Our target is a DUF302 domain-containing protein from Cyanophyceae, and our binder is an antibody Fv. Residues are numbered sequentially along each chain, with no antibody scheme. Every structure and binding outcome here is a computational estimate, and none has been measured.

The target: MILGRLVATVQRVSRYCLEQMVEVLPYYGVPTGEEITLFDPDILIICLPAPEQLYLQTDKPFILWSELEANFKLPIASNPAELAKMLRQTLQDFN

The starting design: VH: QVHLVQSGAEVKKPGASVKVSCKASGYTFSNYIMHWVRQAPGQRLEWMGWIFNRRGDIRYSQKFQDRVTITRDTSASTAYMELSSLRSEDTAVYYCALDLNVLSSFGMDIWGQGTMVTVSS VL: DIVMTQSPDSLAVSLGERATINCKSSQNLYNIHFLKYDLAWYQQKPGQPPKLLFYWASTRASGVPDRFSGSGSGTDFTLTISSLQAEDVAVYYCHQSLTIPDTFGGGTKVEIK

Predicted structure:
């Protein structure tokens, strides 16, 4: 499941994920905990700047994506190579 | 109702170590940040570090980086903070506190009761 | 490190009157990843842990009375108690979480005049 405030960013990240041979579900807006449970994604990808009022009520692992030039307290993927690496690591750790 | 319970008060001599535990209950998700914050008598709150429960990502205050170790046991929903090479100025109340939003700070909404650590010769 | 400076250090206010607490950061606290200020306010009474009042400068935490308000932007933030009550006697702290290390203000002690 790919979340973001900007449609164009979500579409770019969706394409990068398809290139890694994973199923993608772009989601425009703020999913509820019930929606996350219903869709049952293996990973959430959160495109920064995040959707307003985003609150993660889930145990699902997540990856942060940002095209902004700024530091953040958790690791961020900022290009397709970093995204691919973080996808592999997260899927291995989840399993 | 999320609840944090810390281990009991400790009296230590200079040069010893202390390990404080913090058990979280009533929260069913693993995506949270546990902070450790101390407060010496009559002084401001002082941030020591945090751990991201799901992944184990850790950040320390540079002031404590050589002496503090933060760990967690995800199966027990318990975080630990160990401070080594204790000095009298480490006498403080030590708190654990939760931020339930790892993406942006909602502030530390839930605090443990505090653990008094007294370091005296 | 971001330095958080509170003023005044101590404030005596008559019951029912307005109390105003200021917090200044050495850097802008705007988080571009969330479009919010990473500034929180806490109330601490003697022998108790801090209690969260506000996050994102102006967003009220659950269970905080309406007489409390948080405001500000950039580097300048204000906590206001519109009508001080006896239970509001406490020390108040601001807190930034934009950059590591997290830092707190020196506190403002609010007393009844």
């Amino acid at each position: 499941m790919i979340l973001g405030r900007l449609v164009a960013t979500v579409q770019r990240v969706s394409r990068y994920c398809l290139e890694q041979m994973v199923e993608v579900l772009p989601y425009y807006g703020v999913p509820t905990g019930e929606e996350i449970t219903l869709f049952d994604p293996d990973i959430l990808i959160i495109c920064l700047p995040a959707p307003e009022q985003l609150y993660l009520q889930t145990d699902k692992p997540f990856i942060l994506w940002s095209e902004l030039e700024a530091n953040f307290k958790l690791p961020i993927a900022s290009n397709p190579a970093e995204l691919a690496k973080m996808l592999r690591q997260t899927l291995q750790d989840f399993n | 109702q999320v609840h944090l319970v810390q281990s009991g008060a400790e009296v230590k001599k200079p040069g010893a170590s202390v390990k404080v535990s913090c058990k979280a209950s009533g929260y069913t998700f693993s995506n949270y940040i546990m902070h450790w914050v101390r407060q010496a008598p009559g002084q401001r709150l002082e941030w020591m570090g945090w751990i991201f429960n799901r992944r184990g990502d850790i950040r320390y205050s540079q002031k404590f980086q050589d002496r503090v170790t933060i760990t967690r046991d995800t199966s027990a929903s318990t975080a630990y903070m160990e401070l080594s090479s204790l000095r009298s100025e480490d006498t403080a109340v030590y708190y654990c506190a939760l931020d339930l939003n790892v993406l942006s700070s909602f502030g530390m909404d839930i605090w443990g009761q505090g653990t008094m650590v007294t370091v005296s010769s | 490190d971001i330095v958080m400076t509170q003023s005044p250090d101590s404030l005596a206010v008559s019951l029912g009157e307005r109390a105003t607490i200021n917090c200044k950061s050495s850097q802008n606290l705007y988080n571009i990843h969330f479009l919010k200020y990473d500034l929180a306010w806490y109330q601490q009474k003697p022998g108790q842990p801090p209690k969260l009042l506000f996050y994102w400068a102006s967003t009220r935490a659950s269970g905080v009375p309406d007489r409390f308000s948080g405001s500000g932007s950039g580097t300048d933030f204000t906590l206001t108690i519109s009508s001080l009550q006896a239970e509001d006697v406490a020390v108040y702290y601001c807190h930034q979480s934009l950059t590591i290390p997290d830092t707190f203000g020196g506190g403002t002690k609010v007393e009844i005049k």

VH CDR-H1 and H2 lie along the target loop from Q57 to P61, hydrogen bonding to D59 and the nearby backbone, while H2 also reaches target K73 and L74. From H3, VH L103 rests against a hydrophobic patch made of target I46, L54, L56, F62 and L64. VL CDR-L1 covers the neighboring surface around target L48, A50 and F72.

Each variant is built on the best design so far, which I'll call the parent, and is compared with it.

## Variant 1

The VH L100->P/VH S104->T/VL H33->F variant, set against the parent, is predicted to be an equivalent binder. The phenylalanine in L1 touches more of the target, including I76, but lacks histidine's hydrogen bond to the target N71 backbone. In H3, the proline only grazes target Y55, and the threonine only grazes target L54. Gains and losses may cancel, and we keep the parent.

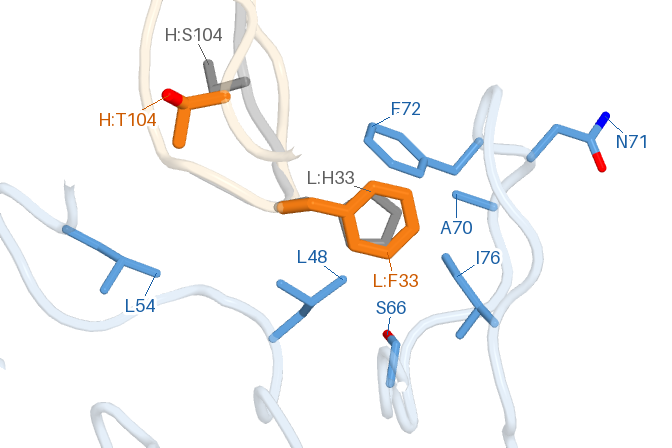
VL H33->F and VH S104->T near target L48, L54 and F72, with old side chains gray, new ones orange and target residues blue. Here and below, any dashes link polar atoms that lie close in one sampled model; the discussion ignores those that don't recur across predictions.

## Variant 2

Within the binder, the VH N31->I/VH R54->D/VL H33->V change sharply decreases predicted affinity. No reliable pose emerges, so we can only reason from the parent, where all three residues hydrogen bond to target backbone. Isoleucine and valine side chains cannot do that, and the aspartate would bring negative charge near target D59.

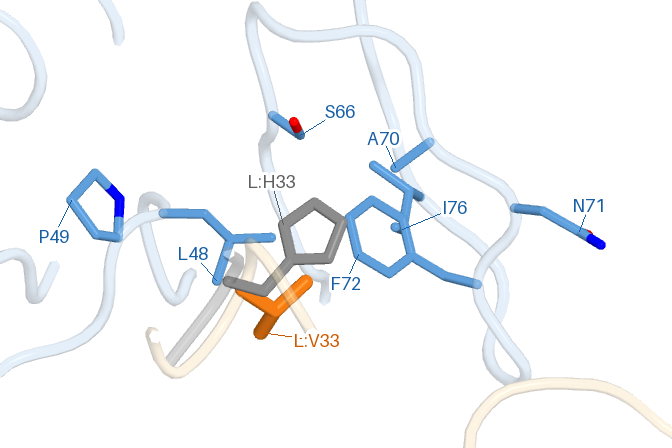
VL H33->V beside target L48, N71 and F72.

## Variant 3

Here is the call for VH F29->N/VH I33->G/VH V102->Y: predicted binding is flat. The asparagine in H1 trades packing on target Q57 and T58 for a hydrogen bond to the T58 backbone. Glycine gives up target K73, and the tyrosine in H3 keeps only target F62. A new salt bridge between VH R54 and target D59 may help compensate. The parent stays.

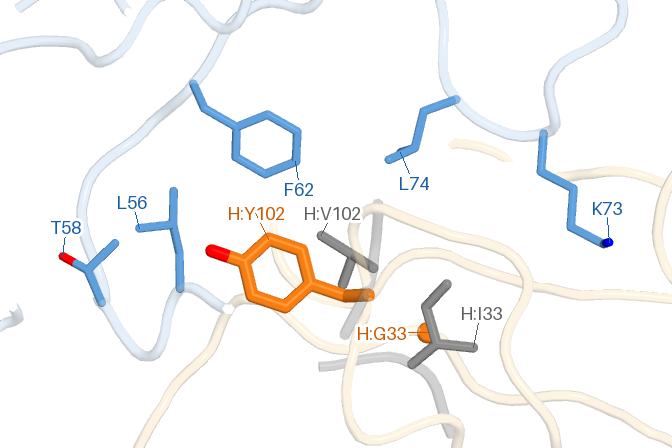
VH V102->Y and VH I33->G near target F62, K73 and L74.

## Variant 4

I'd call VH I33->V/VH L103->S/VL F34->I a heavy loser for predicted binding. The model cannot place this variant with confidence. My suspicion falls on the serine, which is small and polar where leucine covered the hydrophobic patch. But VL F34 also loses the ring that lay against target A50 and F72, so the blame may be shared.

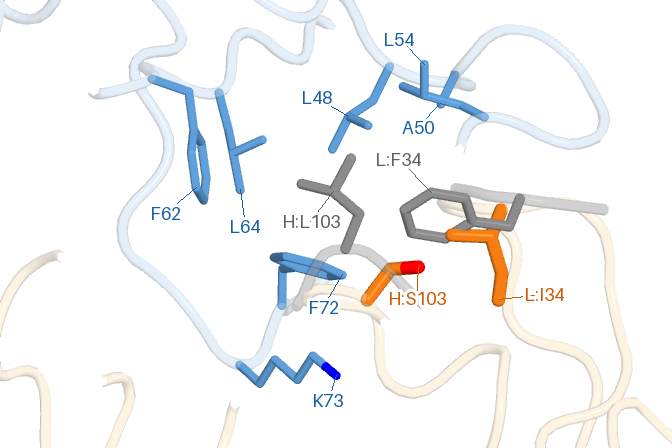
VH L103->S and VL F34->I laid onto the parent's pose, near target L54, F62 and F72.

## Variant 5

The VH R54->Q/VH D57->E/VL Y37->N variant is predicted to be a stronger binder than the parent. In H2, glutamine preserves the hydrogen bond to the target D59 backbone, and the longer glutamate moves from target L74 to P75. VL position 37 has no stable contact before or after. Nearby, VH N31 shifts one backbone bond from target K60 to L56. These small rearrangements don't single out a cause, and all three mutations enter the new parent.

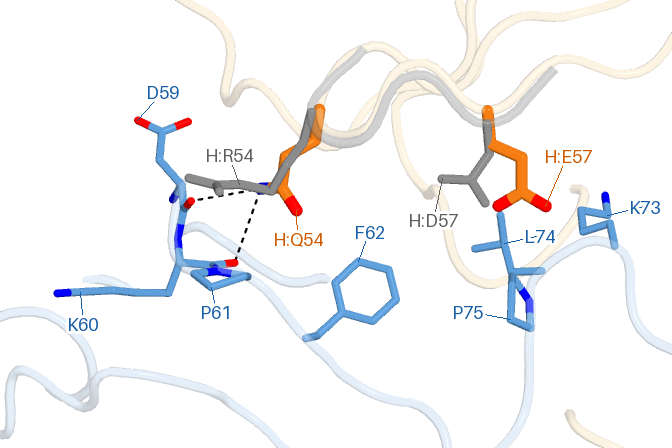
VH R54->Q and VH D57->E near target D59, L74 and P75.

## Variant 6

The VH F29->T/VH W50->E/VL S97->Q change decreases predicted affinity. Threonine keeps target T58 but loses Q57, and the glutamine in L3 just brushes target K73. The glutamate forms a salt bridge with that lysine, replacing tryptophan's packing on target K73 and L74. An exposed charge pair may be poor payment for a large ring.

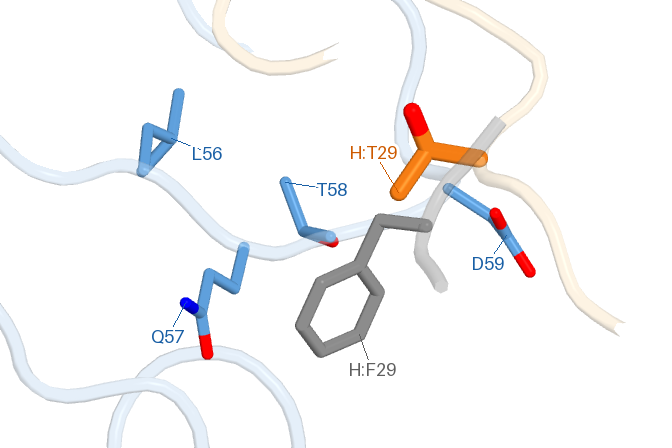
VH F29->T beside target Q57 and T58.

## Variant 7

For VH F29->N/VH L100->M/VH N101->W, the call is that predicted binding is down. Both H3 residues lose their contact with target Y55, and tryptophan does not replace the hydrogen bond from VH N101 to the target L54 backbone. The asparagine at VH 29 now only skims its loop. Larger side chains have bought us less contact.

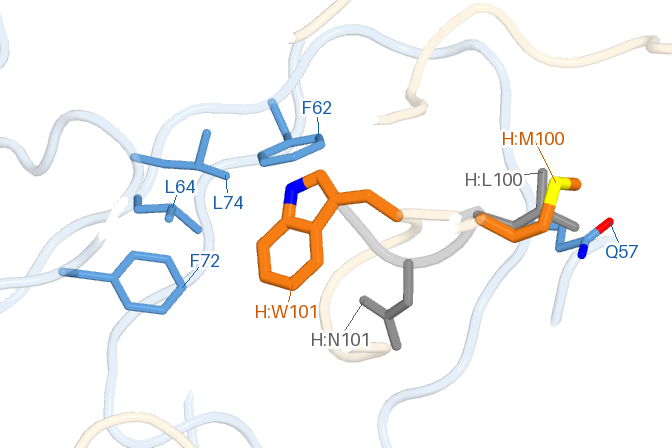
VH N101->W and VH L100->M with the parent laid onto the new pose, showing target Q57, F62 and L74.

## Variant 8

I'd call VH S30->K/VH F52->G/VH N101->V a loser for predicted binding. The pose shifts, with lysine reaching target F94 and valine reaching target L74. Gone are serine's bonds to target D59, phenylalanine's packing on target F62 and L74, and asparagine's bond to target L54. Losing three anchors together plausibly lets the antibody slide.

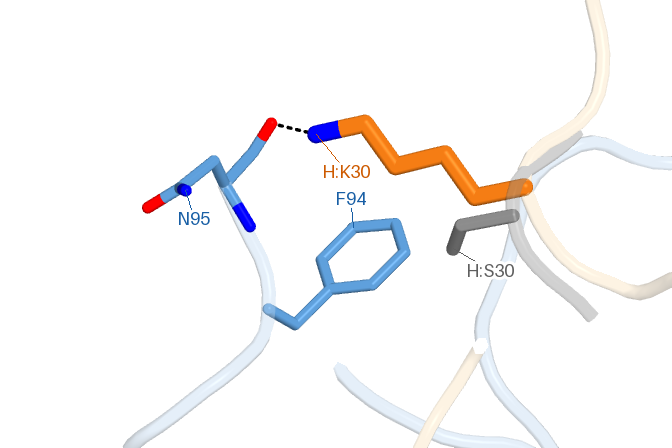
VH S30->K near target F94 and N95, with the parent laid onto the new pose.

## Variant 9

Set against the parent, VH F52->L/VH Q54->H/VL H33->F is expected to be a weaker binder. Histidine maintains the bond to the target D59 backbone, but leucine holds target F62 without reaching L74. The VL phenylalanine again exchanges the target N71 bond for broader packing. Since it also appeared in a neutral variant, I lean toward the H2 mutations as the cost.

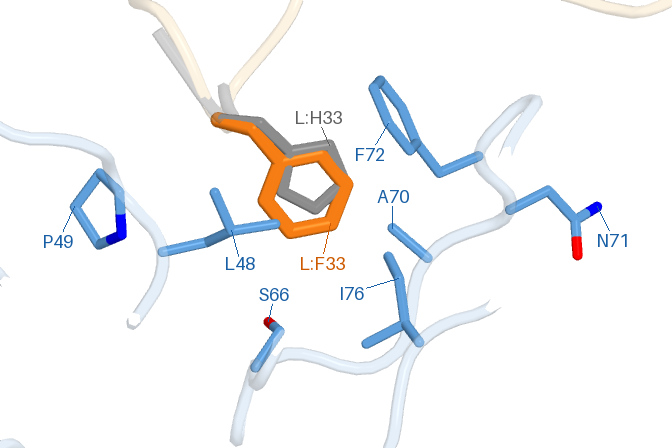
VL H33->F among target L48, A70, N71, F72 and I76.

## Variant 10

The VH F29->L/VH R55->P/VH L103->F change lowers computed affinity. The contacts explain little: VH 29 still lies on target Q57 and T58, VH 55 has no steady partner either way, and VH 103 meets the same hydrophobic residues. Proline may constrain H2, or the rigid ring may fit the patch less comfortably than leucine.

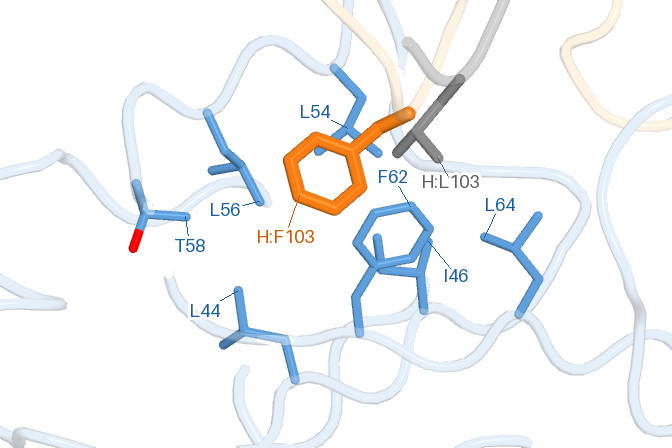
VH L103->F against target I46, L54, L56 and F62.

## Variant 11

The call for VH S30->T/VL I32->V/VL F34->N is that predicted binding is flat. Threonine retains a hydroxyl and both bonds to target D59, and valine settles on target L68. Asparagine gives up the packing on target A50 and F72, perhaps offset by a new salt bridge from VH D99 to target K73. We keep the parent.

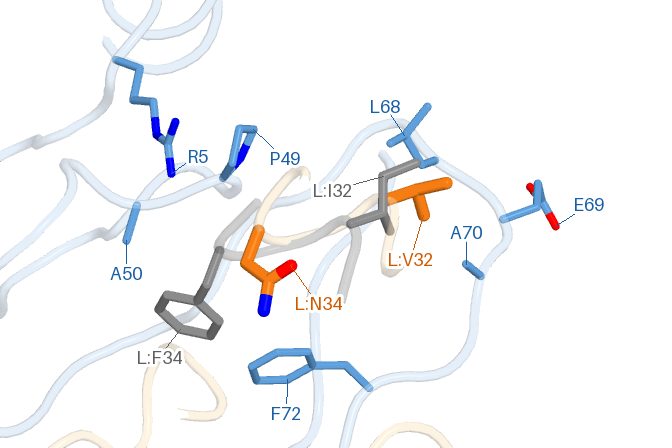
VL F34->N and VL I32->V near target A50, L68 and F72.

## Variant 12

I'd call VL I32->T/VL H33->Y/VL K36->N a winner for predicted binding. All three sit in L1, where position 32 hardly meets the target and position 36 has no lasting contact. Tyrosine keeps the packing on target L48 and F72 and the backbone pairing with A50, and adds A70, though the N71 bond is absent here. The larger ring is a plausible contributor, but it isn't tested alone. This trio carries forward.

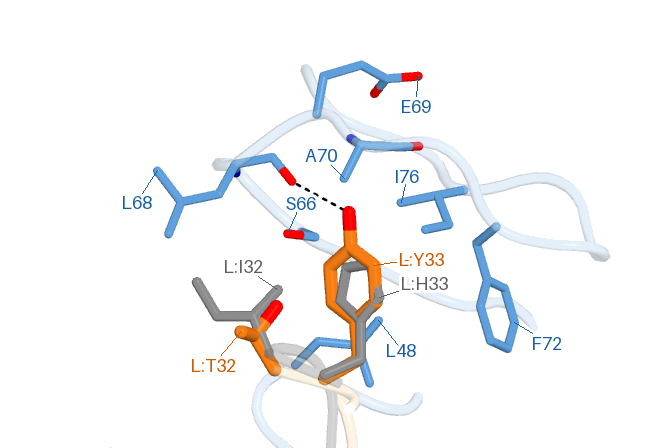
VL H33->Y and VL I32->T near target L48, A70 and F72.

## Variant 13

The VH Y27->R/VH R55->Y/VL T32->Y variant is modelled as equivalent to the parent in binding. By now VH R55 forms a salt bridge with target D93 and leans on F94. Tyrosine swaps these for packing on target P61 and a bond to the F62 backbone, apparently a fair exchange. The other two positions are peripheral, and the parent stands.

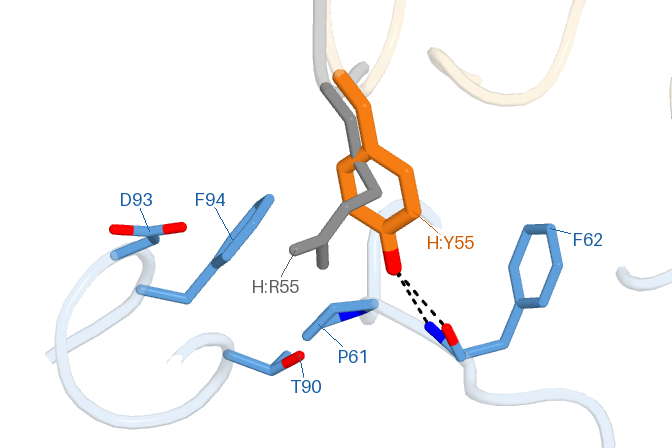
VH R55->Y with target P61, F62, D93 and F94.

## Variant 14

The VH T28->I/VH F52->Y/VH L100->P change increases predicted affinity. Direct contacts hardly account for it: isoleucine grazes target D59, proline grazes target Y55, and tyrosine keeps target F62 while losing L74. Elsewhere, VH N31 regains target K60 and F62, and VL S97 bonds to target K73 through its backbone. The loops may simply be seated better. This becomes our parent.

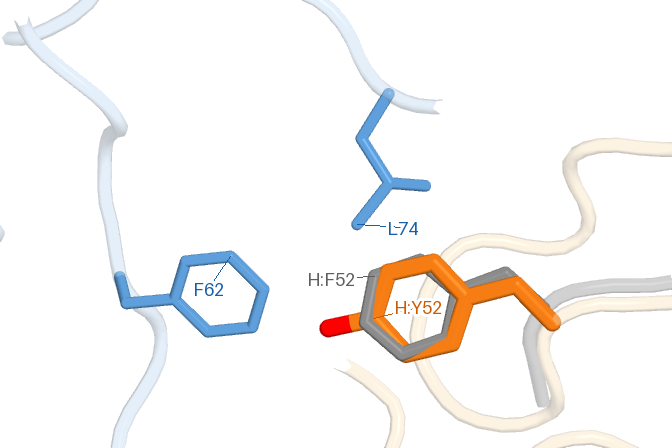
VH F52->Y beside target F62 and L74.

## Variant 15

Here is the call for VH F29->D/VH R55->Y/VL F34->M: predicted binding is far down. Aspartate sits against target D59, where like charges could repel. Methionine holds target F72 but loses L48 and A50, and tyrosine drops the target D93 salt bridge. That tyrosine was tolerated earlier, which points toward its companions, although the parent has changed.

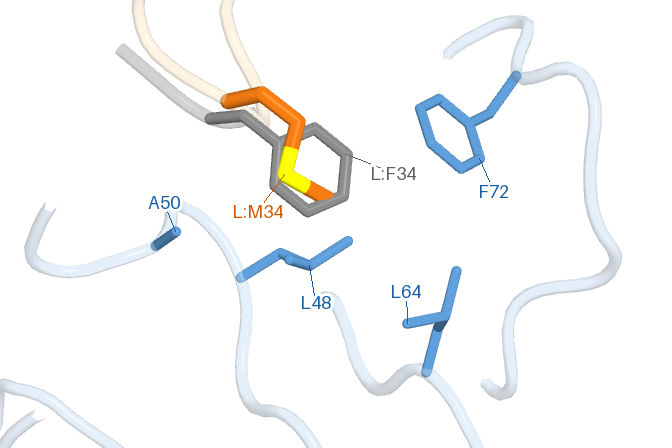
VL F34->M near target L48, A50 and F72.

## Variant 16

I'd call VH N31->Y/VH S104->P/VL Y33->N a major loser for predicted binding. There is no trustworthy pose to inspect. In the parent, VH N31 bonds to the target T58 and K60 backbone, a job a bulky tyrosine probably cannot do. Asparagine would also cover less of target L48, A70 and F72 than the VL ring does, and proline could distort H3.

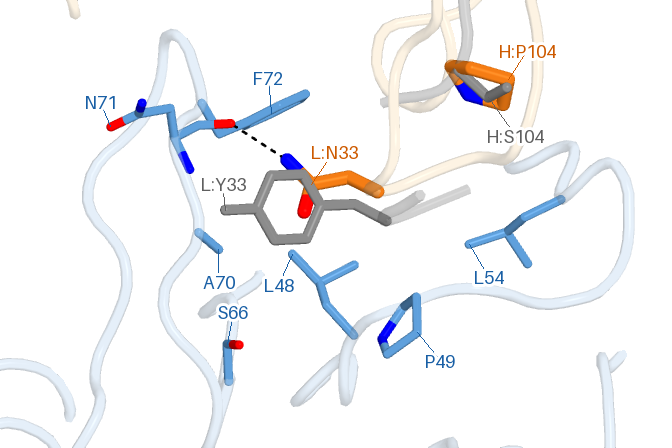
VL Y33->N and VH S104->P near target L48, L54 and F72.

## Variant 17

Against the parent, VH S30->F/VH R55->S/VH P100->A is predicted to be a much weaker binder. Phenylalanine keeps the backbone bond to target D59 but has no hydroxyl for the second, and VH Y27 and Q54 lose their bonds to D59 too. Serine abandons target D93 and F94, while alanine changes little at target Y55. The thinned polar network is a likely cause.

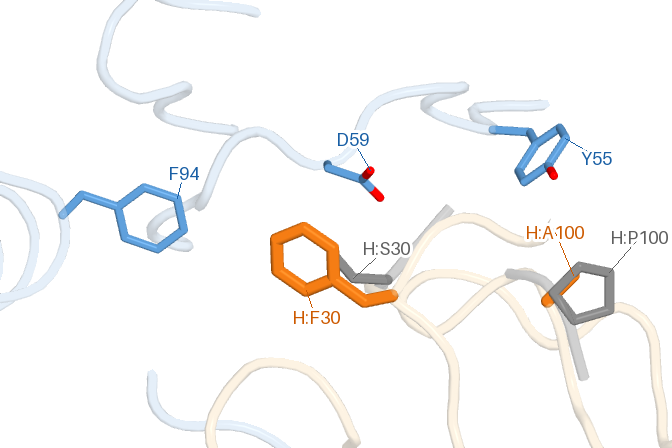
VH S30->F and VH P100->A with target D59 and Y55.

## Variant 18

The VH N101->D/VH L103->F/VL N36->D change greatly decreases predicted affinity. Aspartate at VH 101 stays on target Y55 but loses the L54 backbone bond, as expected if asparagine was the donor. Phenylalanine still covers the patch, even adding target L64, and the VL aspartate only brushes target Q53. The extra packing does not appear to rescue the set.

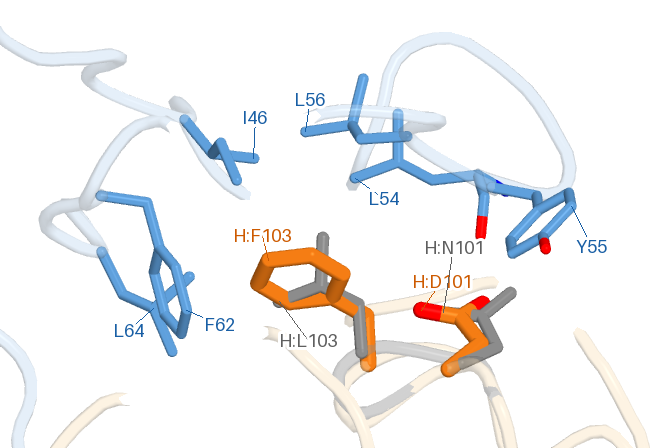
VH L103->F and VH N101->D near target L54, Y55, F62 and L64.

## What this target wants

The best design is variant 14, with a confidently modelled interface and far better predicted binding than the start. It carries VH T28->I/F52->Y/R54->Q/D57->E/L100->P and VL I32->T/H33->Y/K36->N/Y37->N.

Its sequence: VH: QVHLVQSGAEVKKPGASVKVSCKASGYIFSNYIMHWVRQAPGQRLEWMGWIYNQRGEIRYSQKFQDRVTITRDTSASTAYMELSSLRSEDTAVYYCALDPNVLSSFGMDIWGQGTMVTVSS VL: DIVMTQSPDSLAVSLGERATINCKSSQNLYNTYFLNNDLAWYQQKPGQPPKLLFYWASTRASGVPDRFSGSGSGTDFTLTISSLQAEDVAVYYCHQSLTIPDTFGGGTKVEIK

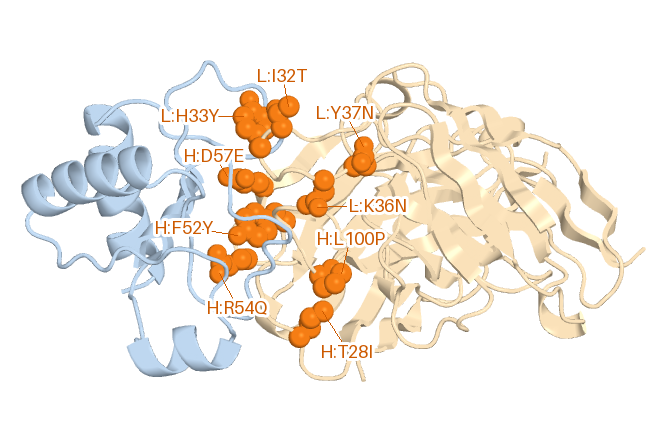
The final complex, with the target pale blue, the binder pale orange and side chains that differ from the start as orange spheres.

Because mutations always came in threes, the preferences at single positions are inferences. The predictions favor leucine at VH 103 on the hydrophobic patch of target I46, L54, L56 and F62, with an aromatic ring at VH 52 also meeting F62. They favor another ring at VL 33, tyrosine in the best design, over target L48 and F72. Phenylalanine at VL 34 supports it, though one replacement was tolerated.

Around those contacts, the predictions favor compact hydrogen bond donors: serine or threonine at VH 30 for target D59, asparagine at VH 31 for the target T58 and K60 backbone, and asparagine at VH 101 for the target L54 backbone. VH F29, W50, Q54 and R55 complete the rim, with the arginine paired to target D93.

The predictions argue against acidic side chains near target D59, bulky replacements for those donors, small residues at VH 52 or VL 33, and either serine or phenylalanine at VH 103. Above all, they favor keeping the hydrophobic center and its surrounding hydrogen bonds intact together.